A phenylalanine on a loop marks one edge of this binding site on a PAS domain-containing sensor histidine kinase from Sphingobacterium. Beside it lie largely hydrophobic strands and a helix bearing both nonpolar and charged side chains. The binder is a 63-residue helical minibinder.

Target sequence: MKNEAGQVTHFIGVQNDITSRKKAEHELREEKNNVEIKIQQRTKELQEKESFLSSMIETVRENLLVLDGNYIVLSANKHFLTSFHVSSEETVGKLLFDLGNKQWDIPSLKELLTHILPTSNPVIDYEVEHVFPHIGRKVMLLNAYRIEFEGQYKDRILIAIEDITEKKEQDLR

Starting binder: SIAEEIRETLSSLGSQRTQLKFSGGMVILFYEMSKNTDDDEEMERYDEEFDEAKEVFLEVRAR

This is the structural model for those sequences.
């Protein structure tokens, strides 16, 4: 049948190519669907964790930061972002002291993190008063913890910042 | 376990407030680590550590 009818050979070749393409398309669709299911499952799991983080705000009424050993912000909770009117993009991956055009370049905060914490871990109830350009005067009570657990968490720093400005103002009255 | 290490650290902290701050920070840390890895084994480990930290946080809150 071949050769005597070059068109038949051509049609057979085209038909085989189309069949191979449809098989490849089916396999690709199946793989895409499996990837989409995995993504949906992971997205749901992360959403559940984020819901719990949000519920913690009612229990832990504080601004929480996680830093690396070079004082780069690795994470900030939603309360911090809301209280200081910043986005995650402006905050995460940045040097703490450079945040907000250096509004966090506070001498007593630097002293706490660079001199006190290395020798007196943890530091509890360290008071810092500062005037923030967009927010005004804040009196903050800081707890700082250097993580000493073995593994990749070593030398991470947790900072909890409680805004006690209203408490101080009430006490004066 | 990570829960045991967290509880041991909490025993050296004086107040429930301070303990909530630390245990809440640990929950956030493990969430961040879990979200930022593409390695399935690391992701599963951090998810387990997140659950352990969450358990300890809830214990402290219930006091």
């Amino acid at each position: 049948m071949k050769n005597e009818a070059g068109q038949v050979t051509h049609f057979i070749g085209v038909q085989n190519d189309i069949t191979s393409r449809k098989k490849a398309e089916h396999e690709l669709r199946e793989e895409k669907n499996n990837v989409e299911i995995k993504i949906q499952q992971r997205t749901k799991e992360l959403q559940e964790k984020e819901s719990f983080l949000s519920s913690m705000i009612e229990t832990v009424r504080e601004n929480l930061l996680v830093l690396d050993g070079n004082y780069i912000v690795l994470s900030a909770n939603k309360h911090f972002l809301t209280s200081f009117h910043v986005s995650s993009e402006e905050t995460v991956g940045k040097l703490l002291f450079d945040l907000g055009n250096k509004q966090w370049d506070i001498p007593s905060l630097k002293e706490l993190l660079t001199h006190i914490l290395p020798t007196s871990n943890p530091v509890i109830d360290y008071e810092v008063e500062h005037v923030f350009p967009h927010i005004g005067r804040k009196v903050m009570l800081l707890n700082a913890y250097r993580i000493e657990f073995e593994g990749q968490y070593k030398d991470r720093i947790l900072i909890a910042i409680e805004d006690i400005t209203e408490k101080k103002e009430q006490d004066l009255r | 376990s990570i829960a045991e290490e967290i509880r041991e650290t909490l025993s050296s902290l004086g107040s429930q407030r301070t303990q909530l701050k630390f245990s809440g920070g640990m929950v956030i840390l493990f969430y961040e680590m879990s979200k930022n890895t593409d390695d399935d084994e690391e992701m599963e480990r951090y998810d387990e550590e997140f659950d352990e930290a969450k358990e300890v946080f809830l214990e402290v809150r219930a006091r």

The binder's first helix rests against that phenylalanine, target Phe149. Its second helix crosses the site, and its third mainly follows the target helix. All structures and binding effects here are computed, and none has been tested by experiment.

Each candidate makes one or two swaps in the template, the best binder so far, and is compared with it.

## Candidate 1: Gly24Ala

With Gly24Ala, predicted affinity rises. Glycine in the binder's second helix only grazes target Met56 and Leu64, whereas alanine settles against Met56. The added methyl probably fills a small hydrophobic gap, and alanine also favors helix formation. The swap enters the template.

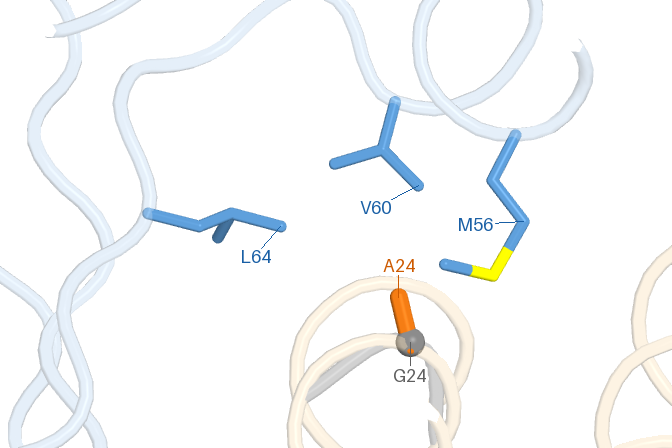
Gly24Ala beside target Met56, Val60 and Leu64, with the old residue in gray, the new in orange and the target's residues in blue. Each close-up shows one of several predicted models, with close polar atoms joined by dashes; a bond that most other predictions lack is treated as absent in the text.

## Candidate 2: Met26Lys/Glu49Gln

Predicted affinity falls with Met26Lys/Glu49Gln. Binder Met26 lies against target Ile147, Phe149 and Leu158, while lysine just brushes Ile147. In the third helix, Gln49 gives up the glutamate's contact with target Tyr153. Charge beside a hydrophobic patch may be costly, but either swap could be responsible. Neither is kept.

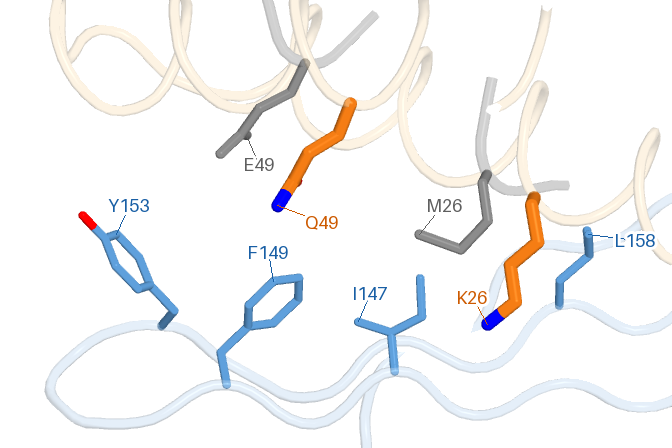
Met26Lys/Glu49Gln with target Ile147, Phe149, Tyr153 and Leu158.

## Candidate 3: Gly25Met/Ser34Gln

Gly25Met/Ser34Gln makes predicted affinity fall sharply. Binder Gly25 sits close to the target strands, and methionine there meets target Leu64, Leu158, Ile159 and Ala160. Binder Ile6, Leu13 and Leu20 lose contacts, suggesting that the bulk displaces the binder. Gln34 still hydrogen-bonds to target Arg42, though the backbone bond disappears. The pair is dropped.

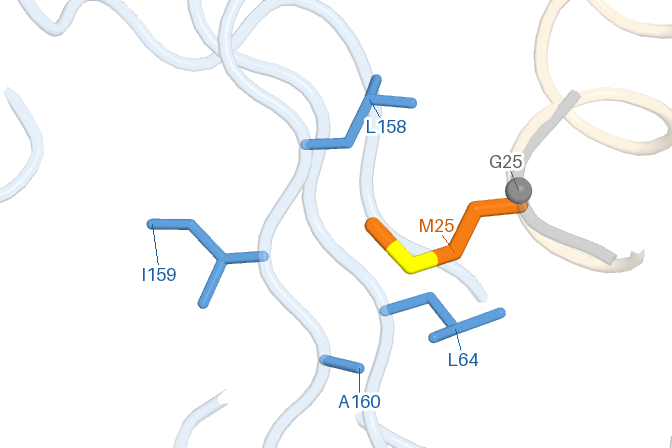
Gly25Met with target Leu64, Leu158, Ile159 and Ala160.

## Candidate 4: Glu5Val

After Glu5Val, predicted affinity falls, so the template stands. Either side chain in the first helix touches target Phe149, but binder Ile6 loses that ring, and Phe22 and Ile28 lose contacts with the target strands. Valine, a poorer helix former, may subtly change how the binder sits.

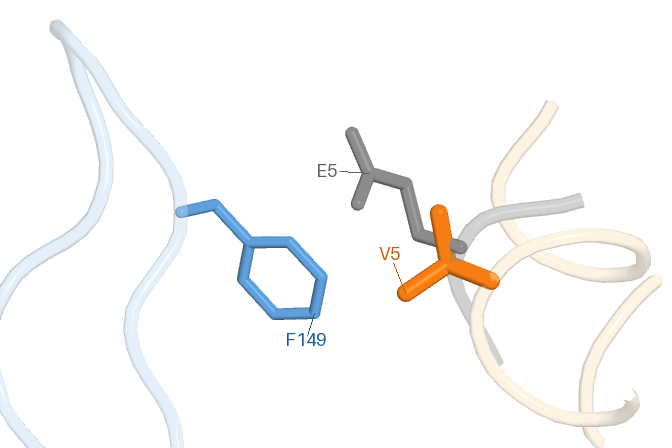
Glu5Val beside target Phe149.

## Candidate 5: Ile28Met/Leu29Ile

Predicted affinity rises with Ile28Met/Leu29Ile, and both swaps are carried forward. Midway along the second helix, Met28 leaves target Met56, keeps Leu64 and Val66, and extends to Ser75, Ala76 and Asn77. Binder Ile29 meets target Val66 and Ile147, where leucine leaned on Arg156, and binder Glu32 gains a salt bridge to that arginine. The pair seems to fit the strand surface more fully.

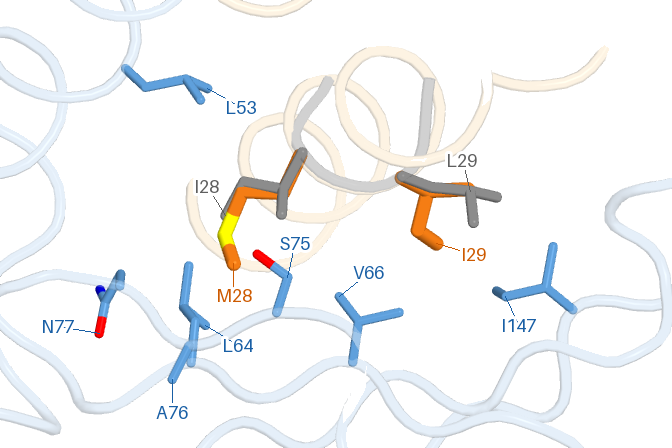
Ile28Met/Leu29Ile with target Leu64, Val66, Ser75, Ala76, Asn77 and Ile147.

## Candidate 6: Phe57Trp

Phe57Trp leaves predicted affinity about level and is not adopted. From the third helix, both rings cover target Phe52, Met56, Thr59 and Val60. The larger ring finds no new partner, so phenylalanine appears sufficient.

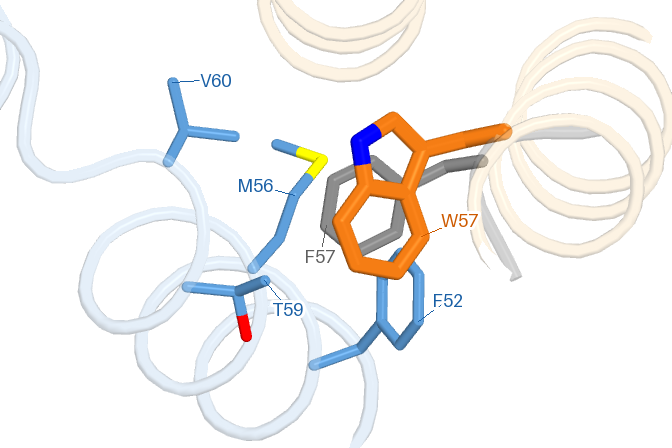
Phe57Trp with target Phe52, Met56, Thr59 and Val60.

## Candidate 7: Lys21Glu

With Lys21Glu, predicted affinity rises sharply. Lysine in the second helix forms a salt bridge with target Glu62. Glutamate stays against target Glu62 and Ala160 and adds hydrogen bonds to Asn143 and Tyr145. A carboxylate readily accepts bonds from amide and hydroxyl groups, which apparently outweighs the lost bridge and the nearby like charge. This becomes the template.

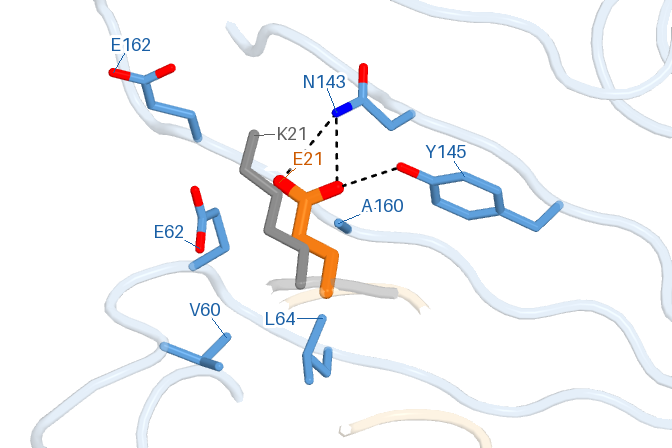
Lys21Glu with target Glu62, Asn143, Tyr145 and Ala160.

## Candidate 8: Ile29Trp/Tyr31Trp

For Ile29Trp/Tyr31Trp, predicted affinity falls. Binder Trp29 adds target Tyr153 to isoleucine's partners, but Trp31 loses tyrosine's contact with target Leu46 and its hydrogen bond to Glu50. Binder Met28 also slips off target Val66. The two large rings may crowd the second helix, though their effects cannot be separated. Both are set aside.

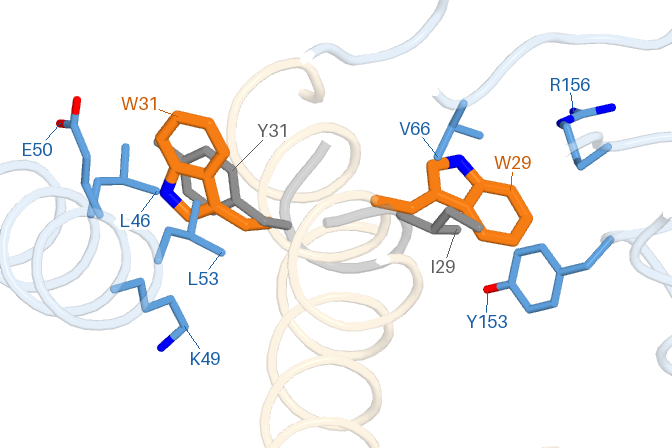
Ile29Trp/Tyr31Trp with target Leu46, Glu50, Val66 and Tyr153.

## Candidate 9: Gly25Arg

Gly25Arg brings a steep fall in predicted affinity and is discarded. Glycine skims target Val66 and Leu158, whereas arginine reaches Tyr145, and the binder's first helix loses contacts with target Phe149 and Tyr153. As with methionine here, a long side chain probably cannot fit without shifting the binder.

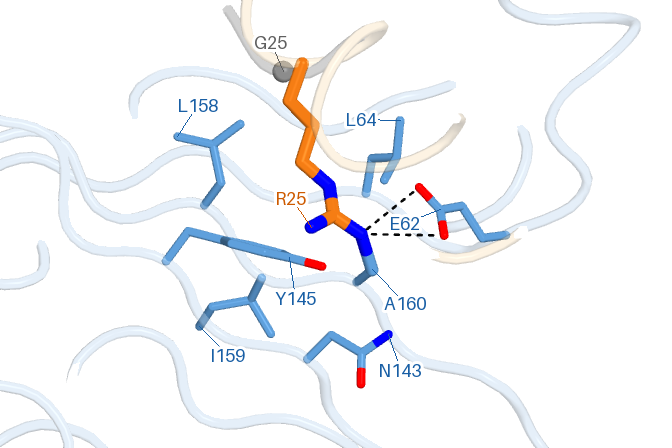
Gly25Arg with target Leu64, Tyr145 and Leu158.

## Candidate 10: Tyr31Met

Predicted affinity holds steady with Tyr31Met. Methionine preserves the contacts with target Leu46, Lys49 and Leu53 but loses Glu50, hydrogen bond included. Nonpolar contact with the target helix therefore seems more important than that bond. The template retains tyrosine.

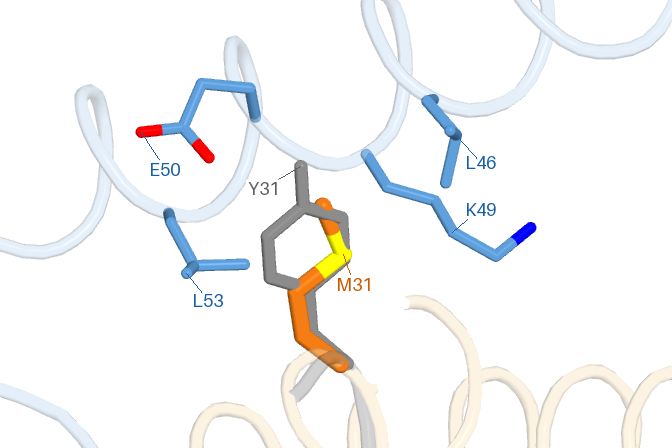
Tyr31Met with target Leu46, Lys49, Glu50 and Leu53.

## Candidate 11: Glu42Gln

Glu42Gln makes little difference to predicted affinity and is not kept. The hydrogen bond from this third-helix position to target Gln152 fades to a glancing contact. It may be worth little because water can satisfy the same groups.

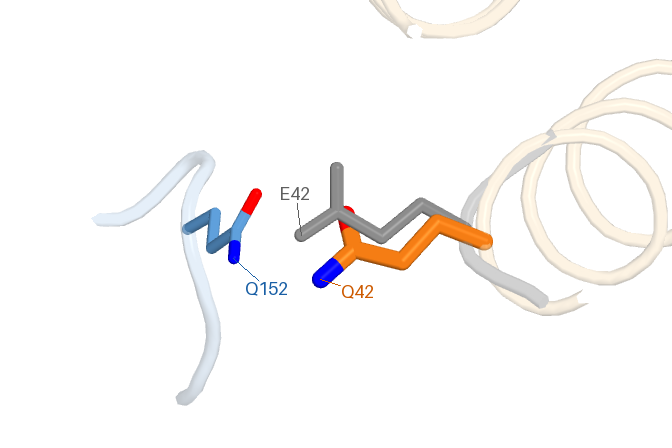
Glu42Gln beside target Gln152.

## Candidate 12: Phe50Trp

With Phe50Trp, predicted affinity is essentially unchanged. Phenylalanine in the third helix lies along target Lys49, and tryptophan also reaches Phe52. Binder Asp47 meanwhile loses its packing against Lys49, perhaps offsetting the gain. The template keeps Phe50.

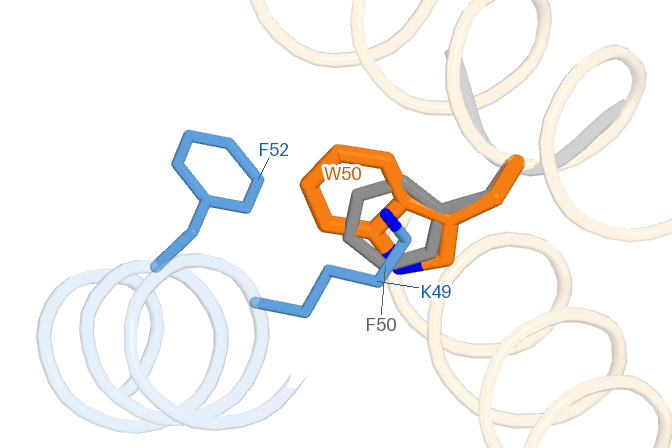
Phe50Trp with target Lys49 and Phe52.

## Candidate 13: Met26Ala/Leu58Phe

Predicted affinity stays about the same for Met26Ala/Leu58Phe, and neither swap is retained. Alanine gives up most of methionine's contact with target Ile147 and Phe149, while binder position 58 still meets target Phe52. Met26 may be dispensable, although Phe58 or a new hydrogen bond from binder Glu5 to the backbone of target Glu150 could be compensating.

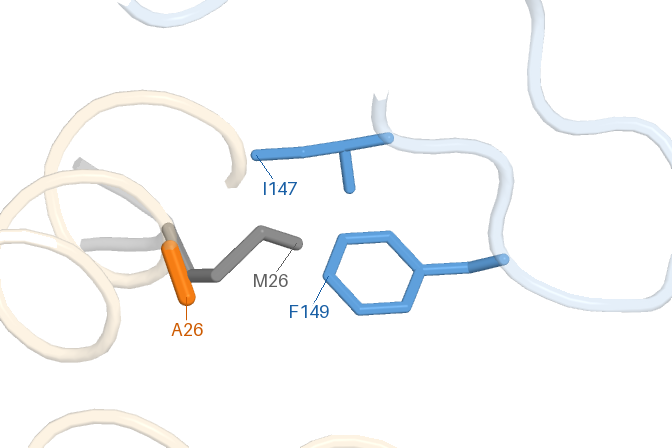
Met26Ala with target Ile147 and Phe149.

## Candidate 14: Asp47Glu

Asp47Glu scarcely moves predicted affinity. Aspartate in the third helix forms salt bridges with target Arg42 and Lys49. The longer glutamate bridges only to Arg42, and binder Ser34 loses its hydrogen bonds to that arginine. The contacts do not explain why these losses cost so little. Aspartate stays.

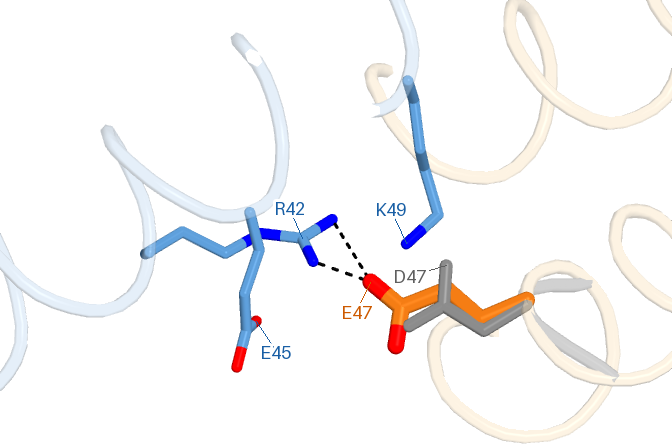
Asp47Glu with target Arg42, Glu45 and Lys49.

## Candidate 15: Ile29Leu

The reversal Ile29Leu leaves predicted affinity much as it was. Leucine keeps target Val66 and Arg156 but loses Ile147, and binder Glu32 loses its salt bridge to Arg156. This suggests that Met28 supplies most of the gain in candidate 5. Ile29 remains in the template.

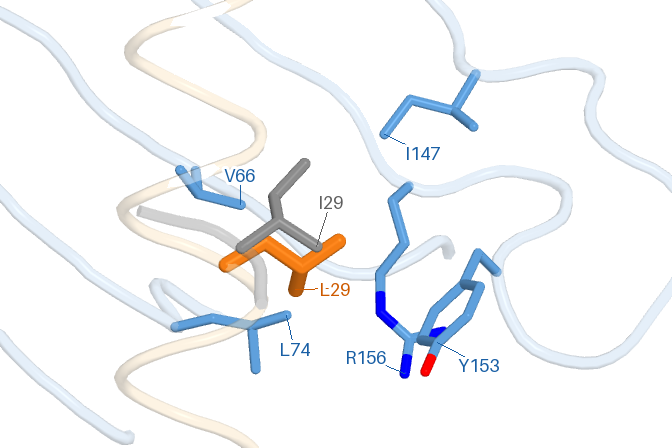
Ile29Leu with target Val66, Ile147 and Arg156.

## Candidate 16: Arg17Asn

Predicted affinity is about level after Arg17Asn, which is not adopted. Early in the second helix, arginine forms salt bridges with target Glu62 and Glu162, while asparagine offers a hydrogen bond to Glu62. The bridges may barely repay the cost of stripping water from their charges.

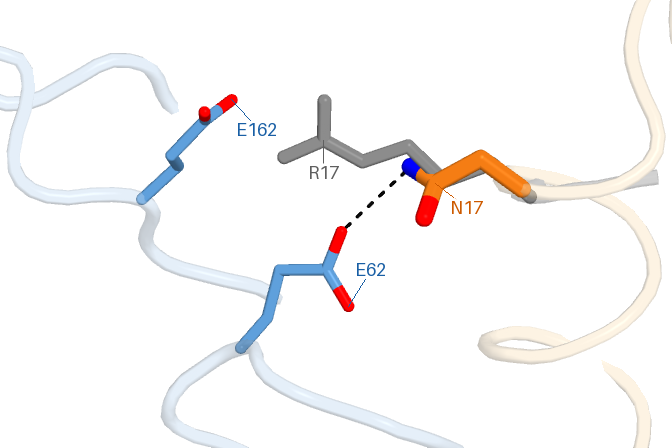
Arg17Asn with target Glu62 and Glu162.

## Candidate 17: Phe22Glu/Arg61His

With Phe22Glu/Arg61His, predicted affinity falls sharply, and the template is unchanged. Binder Phe22 nestles among target Tyr145, Ile147 and Phe149, whereas glutamate merely grazes Leu158. In the third helix, His61 retains little of arginine's contact with target Thr59. Trading a ring for a charge on a hydrophobic patch is the likelier cause, but neither swap is tested alone.

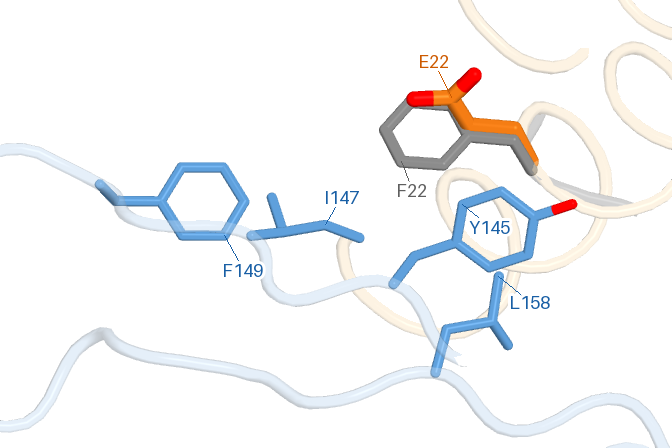
Phe22Glu with target Tyr145, Ile147, Phe149 and Leu158.

## The resulting design

The best design overall is candidate 7, which carries Lys21Glu/Gly24Ala/Ile28Met/Leu29Ile. Its predicted affinity is far above that of the starting binder, and its interface is modelled with confidence.

Final binder: SIAEEIRETLSSLGSQRTQLEFSAGMVMIFYEMSKNTDDDEEMERYDEEFDEAKEVFLEVRAR

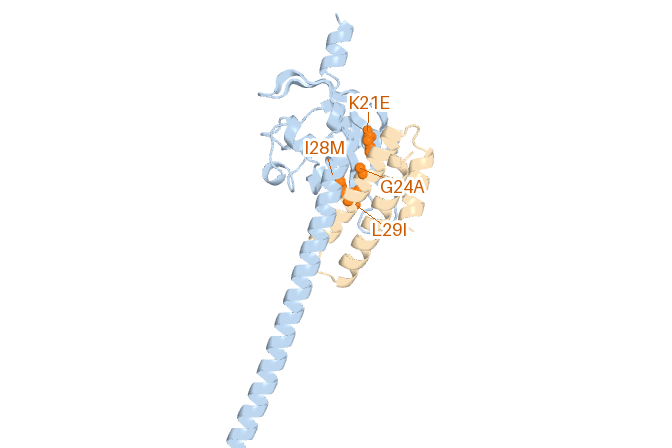
The final complex, with the target in pale blue, the binder in pale orange and side chains that differ from the start as orange spheres.

The predictions favor an interface carried by the binder's second helix. They prefer glutamate at position 21 to accept hydrogen bonds from target Asn143 and Tyr145, alanine at 24 against target Met56, and glycine at 25 where the strands come close. Methionine at 28 suits the stretch from target Leu64 to Asn77, with isoleucine or leucine at binder position 29. They also support keeping a ring at 22 beside target Tyr145 and Phe149, and tyrosine or methionine at 31 against the target helix.

Around this center, glutamate is preferred to valine at binder position 5. Either acid serves at 47, larger rings at 50 and 57 add nothing evident, and positions 17 and 42 tolerate neutral polar residues. The models argue chiefly against long side chains at 25 and, on the weaker evidence of paired swaps, against charge at 22 or 26 and tryptophans at both 29 and 31.